# Substitutions in a minibinder against Modifier of suppressor tRNAs

The target was Modifier of suppressor tRNAs.

Target sequence: MNIQDRLQLLYTIEQAAFELVRKISDELPKGTKVRVREMNYFSGVIEEQVLTVNKVTYYESELSIQCESDDGLISYYGTDVDIEVIK

Starting binder sequence: DDYEEAESLREQLTSLVEDDPEFAFALENGDDDDDDTAEILKRMKRVSRLLETIKFFMKIIRN

All structures and effects on binding described here were computed, and none was measured in the laboratory.

## 1. F57W

Engineered into the starting design, the first parent, F57W was predicted to preserve binding. On binder helix 3, phenylalanine had packed against target I24, S25 and L63. Tryptophan exchanged S25 for target S64, I65, G78 and I83 and hydrogen-bonded to the L63 backbone. The larger ring fitted without evident advantage and was not retained.

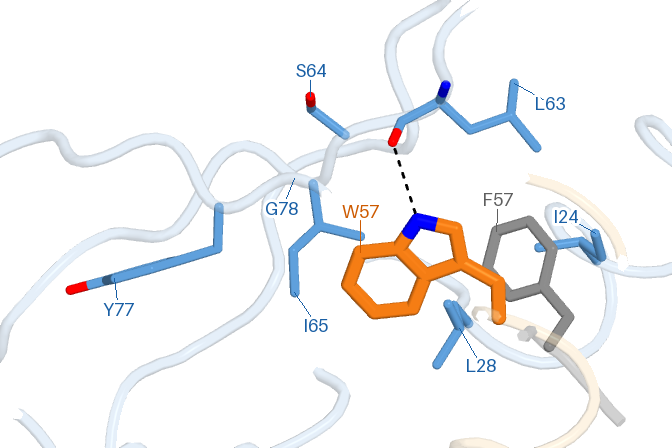
F57W, with the old side chain gray, the new one orange and target residues, including I24, L63 and I65, blue. Throughout, dashed lines are the polar contacts of just the one model drawn; the text follows the consensus of the predictions, so the two can differ.

## 2. F23Y, L50Y and F57I

Together, F23Y, L50Y and F57I made the binder far worse in predicted binding, and the parent stood. Binder Y23 only grazed target R6, Y50 lost target S61, and I57 lost target S25 and L63 while reaching V56. Removing the ring at position 57 may have left hydrophobic surface poorly covered, although no substitution was isolated.

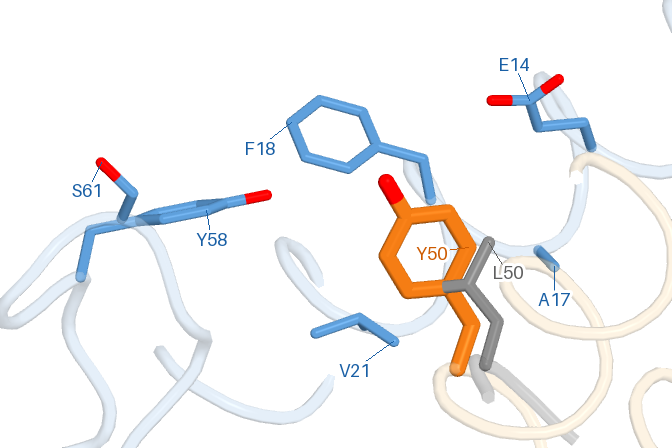
L50Y beside target A17, F18, V21 and S61.

## 3. D36H, R46L and R62Y

With D36H, R46L and R62Y, the modelled interaction was essentially undisturbed. Binder H36 still touched target I3, and position 62 remained without a stable partner. L46 gave up the salt bridge to target E14, but binder R43 formed one, perhaps compensating. The parent was kept.

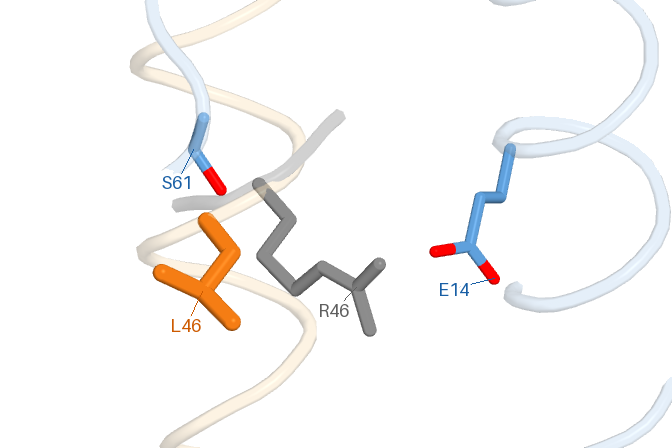
R46L near target E14 and S61.

## 4. D2E

D2E produced virtually unaltered predicted binding and was not adopted. The longer acid on binder helix 1 stayed against target L20 and K23 and near the like-charged E27, but lost I24 and the salt bridge to K23. That bridge therefore appeared dispensable.

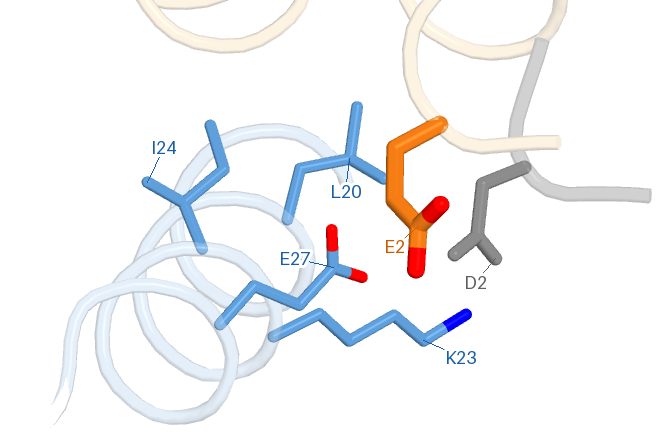
D2E with target L20, K23, I24 and E27.

## 5. L50K, I54R and F57W

Introduced into the parent, L50K, I54R and F57W greatly loosened predicted binding and were discarded. The binder could no longer be placed reliably. Its L50 and I54 had covered target A17, F18, L20 and V21. Since F57W alone was tolerated, bringing charges onto this hydrophobic patch was the likelier cause.

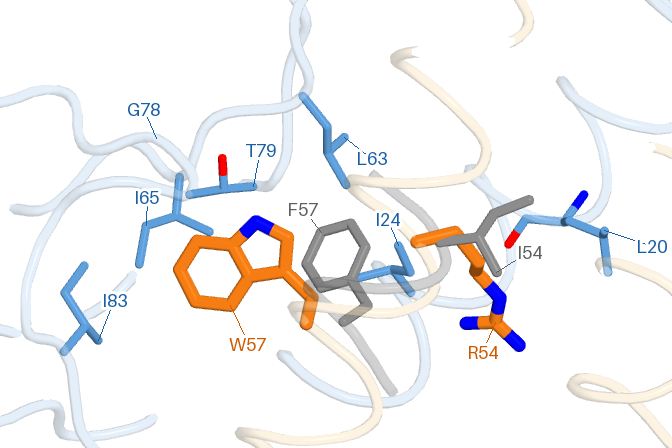
F57W and I54R among target L20, I24, L63 and I65.

## 6. D2K

D2K made the binder bind worse in the prediction and was dropped. Lysine replaced the salt bridge to target K23 with one to target E27, while binder I40 lost target R6 and L10. D2E had suffered these losses harmlessly, so the penalty may instead have come from positive charge beside K23.

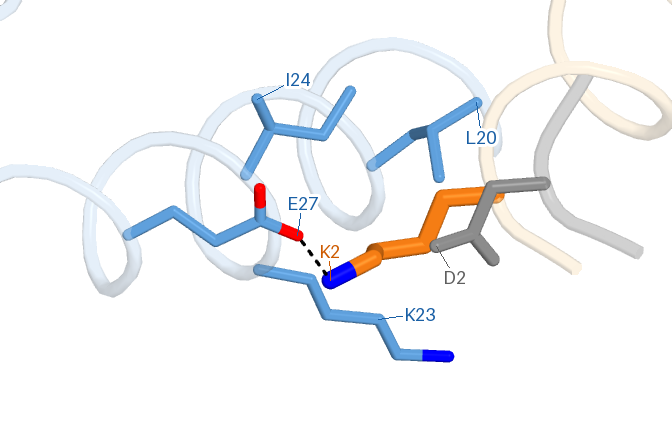
D2K alongside target L20, K23 and E27.

## 7. D2A, V17L and F57N

Owing to D2A, V17L and F57N, the computed interaction was severely undermined, and the parent remained. No dependable arrangement of the complex emerged. Binder V17 had scarcely reached target R6, whereas F57 had rested on target I24 and L63. A small polar amide would suit those hydrophobic partners poorly, though the blame could not be apportioned.

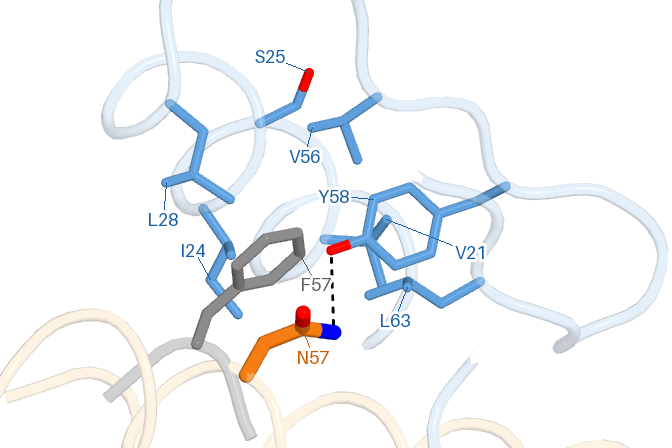
F57N amid target V21, I24, L28 and L63.

## 8. R49K, T53S and F56K

What R49K, T53S and F56K produced was much the same predicted binding. Binder K49 added a salt bridge to target E62, and S53 hydrogen-bonded to the target L63 backbone. However, F56 had covered target L63, I65, T79, V81 and I83, of which K56 kept only T79. Polar gains may have offset lost packing; the set was not carried forward.

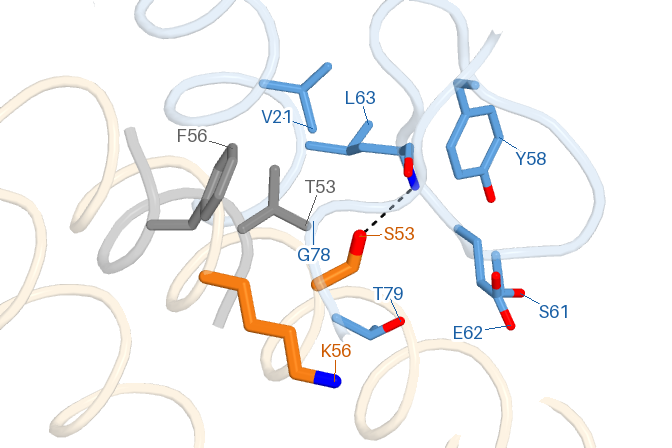
F56K and T53S near target E62, L63 and T79.

## 9. I60T

Built into the parent, I60T preserved modelled binding and was not kept. Threonine, branched like isoleucine but smaller and more polar, still packed against target I83, suggesting that this site near the end of helix 3 did not require a fully hydrophobic residue.

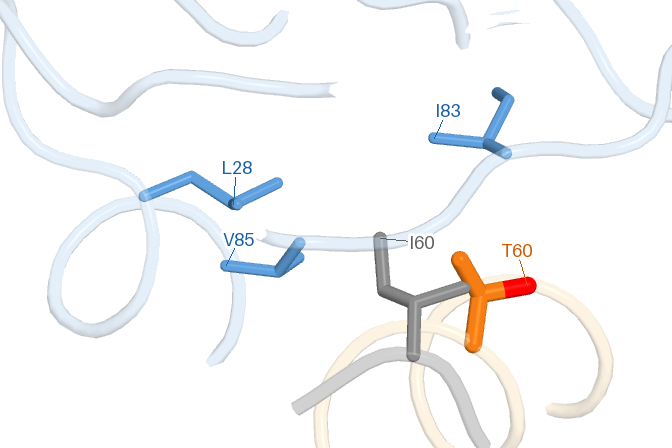
I60T beside target L28, I83 and V85.

## 10. L9A, R46L and L51H

L9A, R46L and L51H made predicted binding far worse and were rejected. The binding geometry became uncertain. Binder L9 had lain against target I13, A16 and A17, which alanine would cover poorly, while L51H put a polar ring near A17. Either seemed a likelier cause than R46L, which was tolerated in step 3.

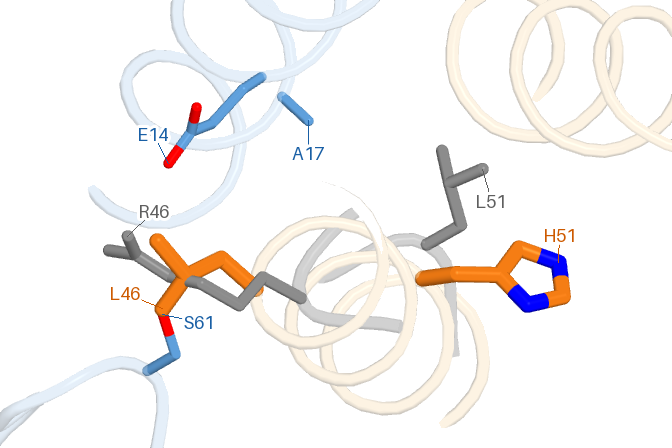
R46L and L51H with target E14, A17 and S61.

## 11. L50H

After L50H, the predicted interaction was about as strong as before, and the parent stood. Histidine kept leucine's contacts with target A17, F18 and S61, lost V21 and hydrogen-bonded to target Y58. A ring able both to pack and to hydrogen-bond apparently made an even exchange.

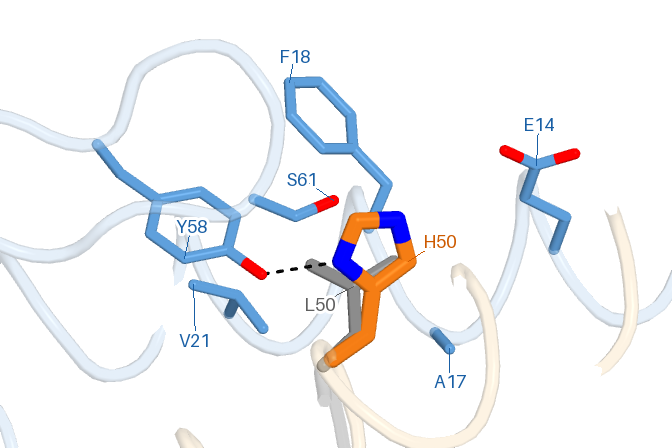
L50H among target A17, F18, Y58 and S61.

## 12. V47N, R49K and T53S

V47N, R49K and T53S produced tighter predicted binding, and this variant became the parent. Where valine had only packed against target E14, binder N47 also hydrogen-bonded to it. Binder K49 engaged the target E60 backbone and formed a salt bridge with E62. Binder S53 gave up threonine's contact with target V21 and bonded to the L63 backbone, while the backbones of binder L50 and target S61 paired.

Helix 3 thus appeared better matched to the polar groups along target residues 60–63. R49K and T53S had been neutral alongside F56K, so the difference could reflect adding N47, keeping F56, or both.

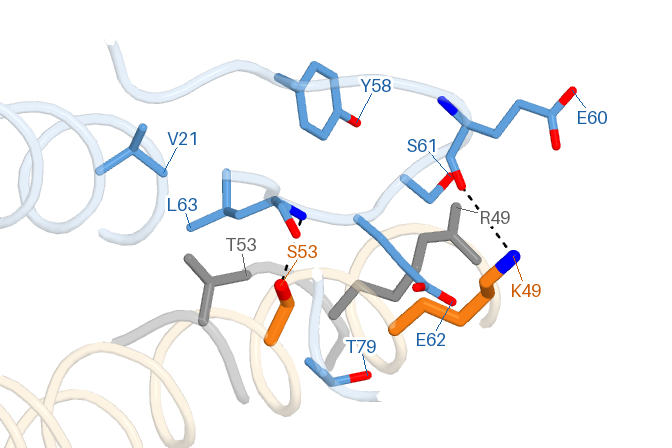
T53S and R49K facing target E60, S61, E62 and L63.

## 13. R43F, L50S and N63E

Engineered into the new parent, R43F, L50S and N63E loosened predicted binding and were set aside. Binder F43 lost the salt bridge to target E14. S50 hydrogen-bonded to target Y58 but no longer packed against F18 or L63, and the binder's terminal residue still only brushed target K87. Lost packing, lost charge pairing or both could have been responsible.

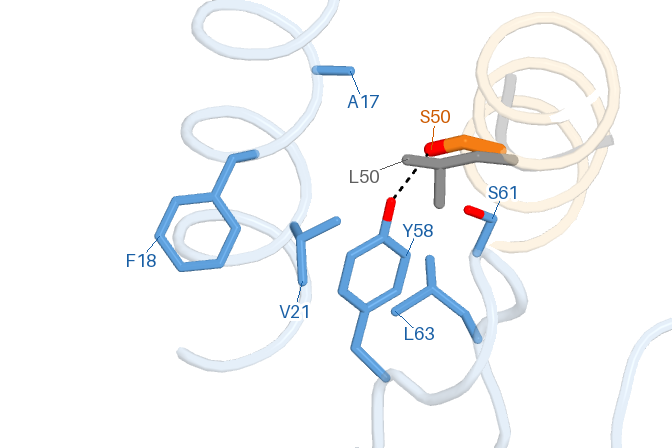
L50S near target F18, Y58, S61 and L63.

## 14. F57V

F57V made the binder a poorer predicted partner and was not retained. In this parent, F57 reached target I24, L63, S64, I65, G78 and I83; valine reached only I24 and L63. This isolated substitution suggested that hydrophobicity was insufficient without the bulk to span the pocket.

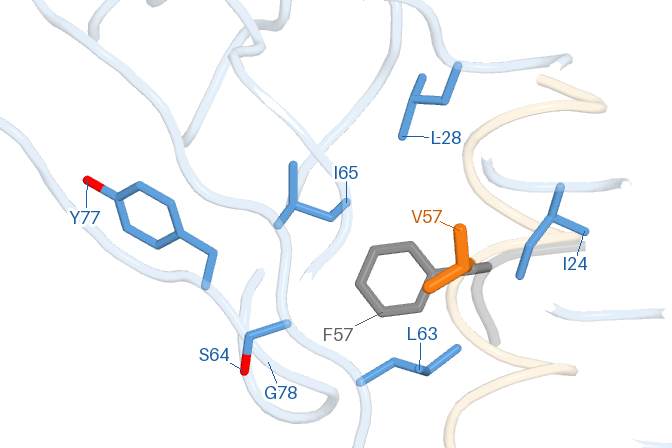
F57V with target I24, L63, I65 and G78.

## 15. F57W

Under F57W, now made in the step 12 parent, the modelled interaction was largely undisturbed. Tryptophan kept phenylalanine's partners and bonded to the target L63 backbone, while binder F56 lost target I83. Phenylalanine apparently filled the site adequately already, and it stayed.

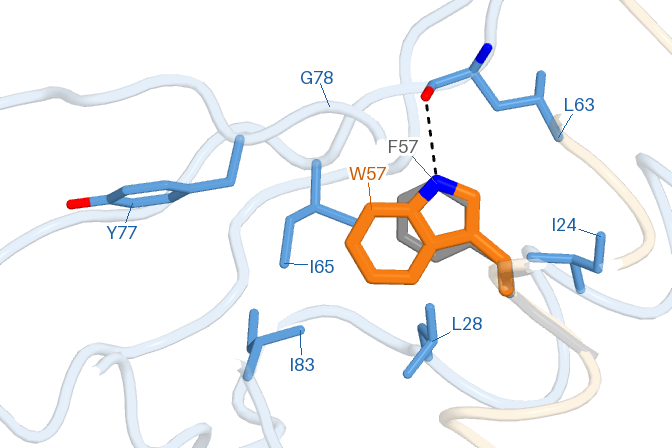
F57W amid target I24, L63, I65 and I83.

## 16. K49Y

What K49Y yielded was practically unaltered computed binding, and lysine was kept. Tyrosine retained contact with target S61 but lost the E60 backbone hydrogen bond and the E62 salt bridge. Those interactions therefore seemed unnecessary for maintaining the gain of step 12.

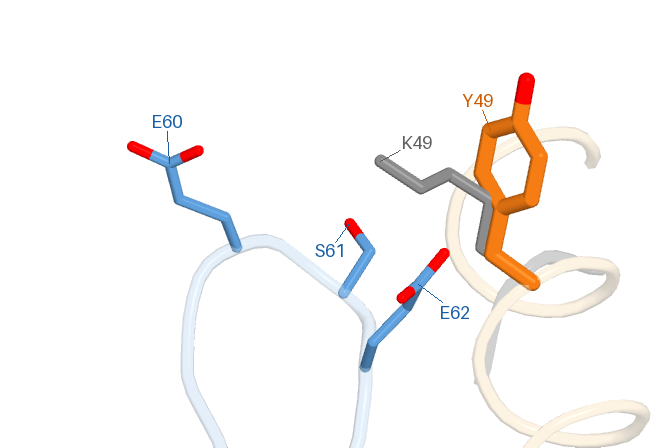
K49Y beside target E60, S61 and E62.

## 17. N47K

Placed in the parent, N47K preserved predicted binding and was not adopted. Lysine replaced the hydrogen bond to target E14 with a salt bridge and also touched target F18. Either a neutral donor or a cation seemed to suit this carboxylate.

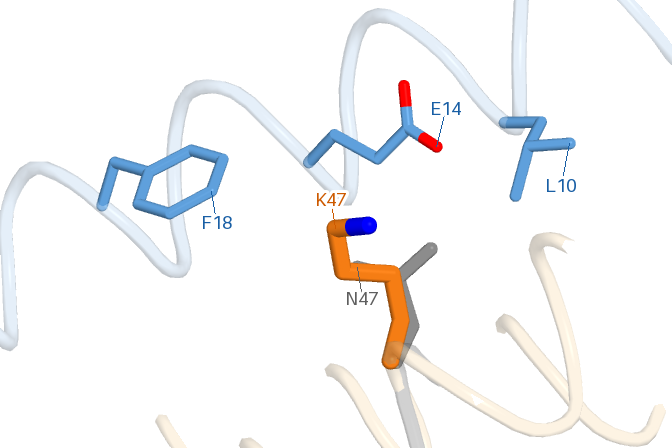
N47K near target L10, E14 and F18.

## 18. L13N

L13N made the binder bind better in the prediction and was carried forward. On helix 1, asparagine packed against target I13, as leucine had. Elsewhere, binder R43 gained target L7, N47 bonded to the target L10 backbone, and L51 met target A17, while binder Q12, L16 and R46 lost contacts. A small repositioning may have helped, but the local contacts did not explain the gain.

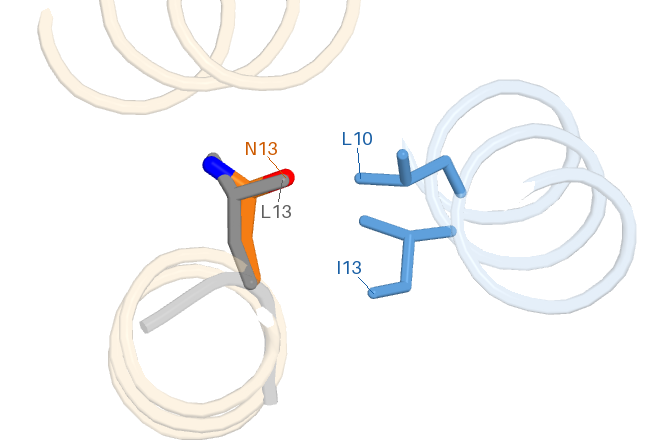
L13N with target L10 and I13.

## The resulting design and the target's preferences

The best design came from step 18 and carried L13N, V47N, R49K and T53S. It was predicted to bind better than the starting design, with a confidently modelled interface.

Final binder sequence: DDYEEAESLREQNTSLVEDDPEFAFALENGDDDDDDTAEILKRMKRNSKLLESIKFFMKIIRN

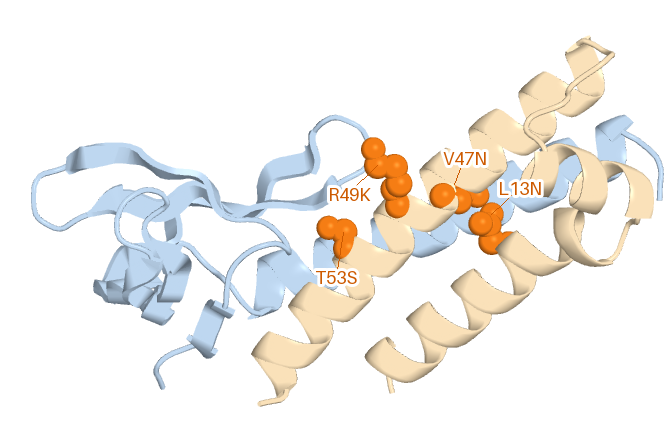
The final complex, with the target pale blue, the binder pale orange and side chains differing from the start as orange spheres.

The predictions favored a hydrophobic core with polar margins. Binder position 57 was best served by a large aromatic residue, phenylalanine or tryptophan, spanning target I24, L63, I65 and I83. Binder L9, L50 and I54 covered the target helix from I13 to V21, although evidence for their importance came from combined substitutions, and histidine also served at 50. Binder L16 and I40 packed around target L10 but were never varied.

At the margins, the favored combination placed a hydrogen-bond donor at binder position 47 facing target E14 and serine at 53 against the target L63 backbone, with binder F56 retained and asparagine at 13. Binder positions 49 and 60 tolerated the alternatives tried, and position 2 accepted either acid. The predictions disfavored lysine at 2 and a small side chain at 57, along with combinations that shrank 9 or 50 or put positive charges at 50 and 54.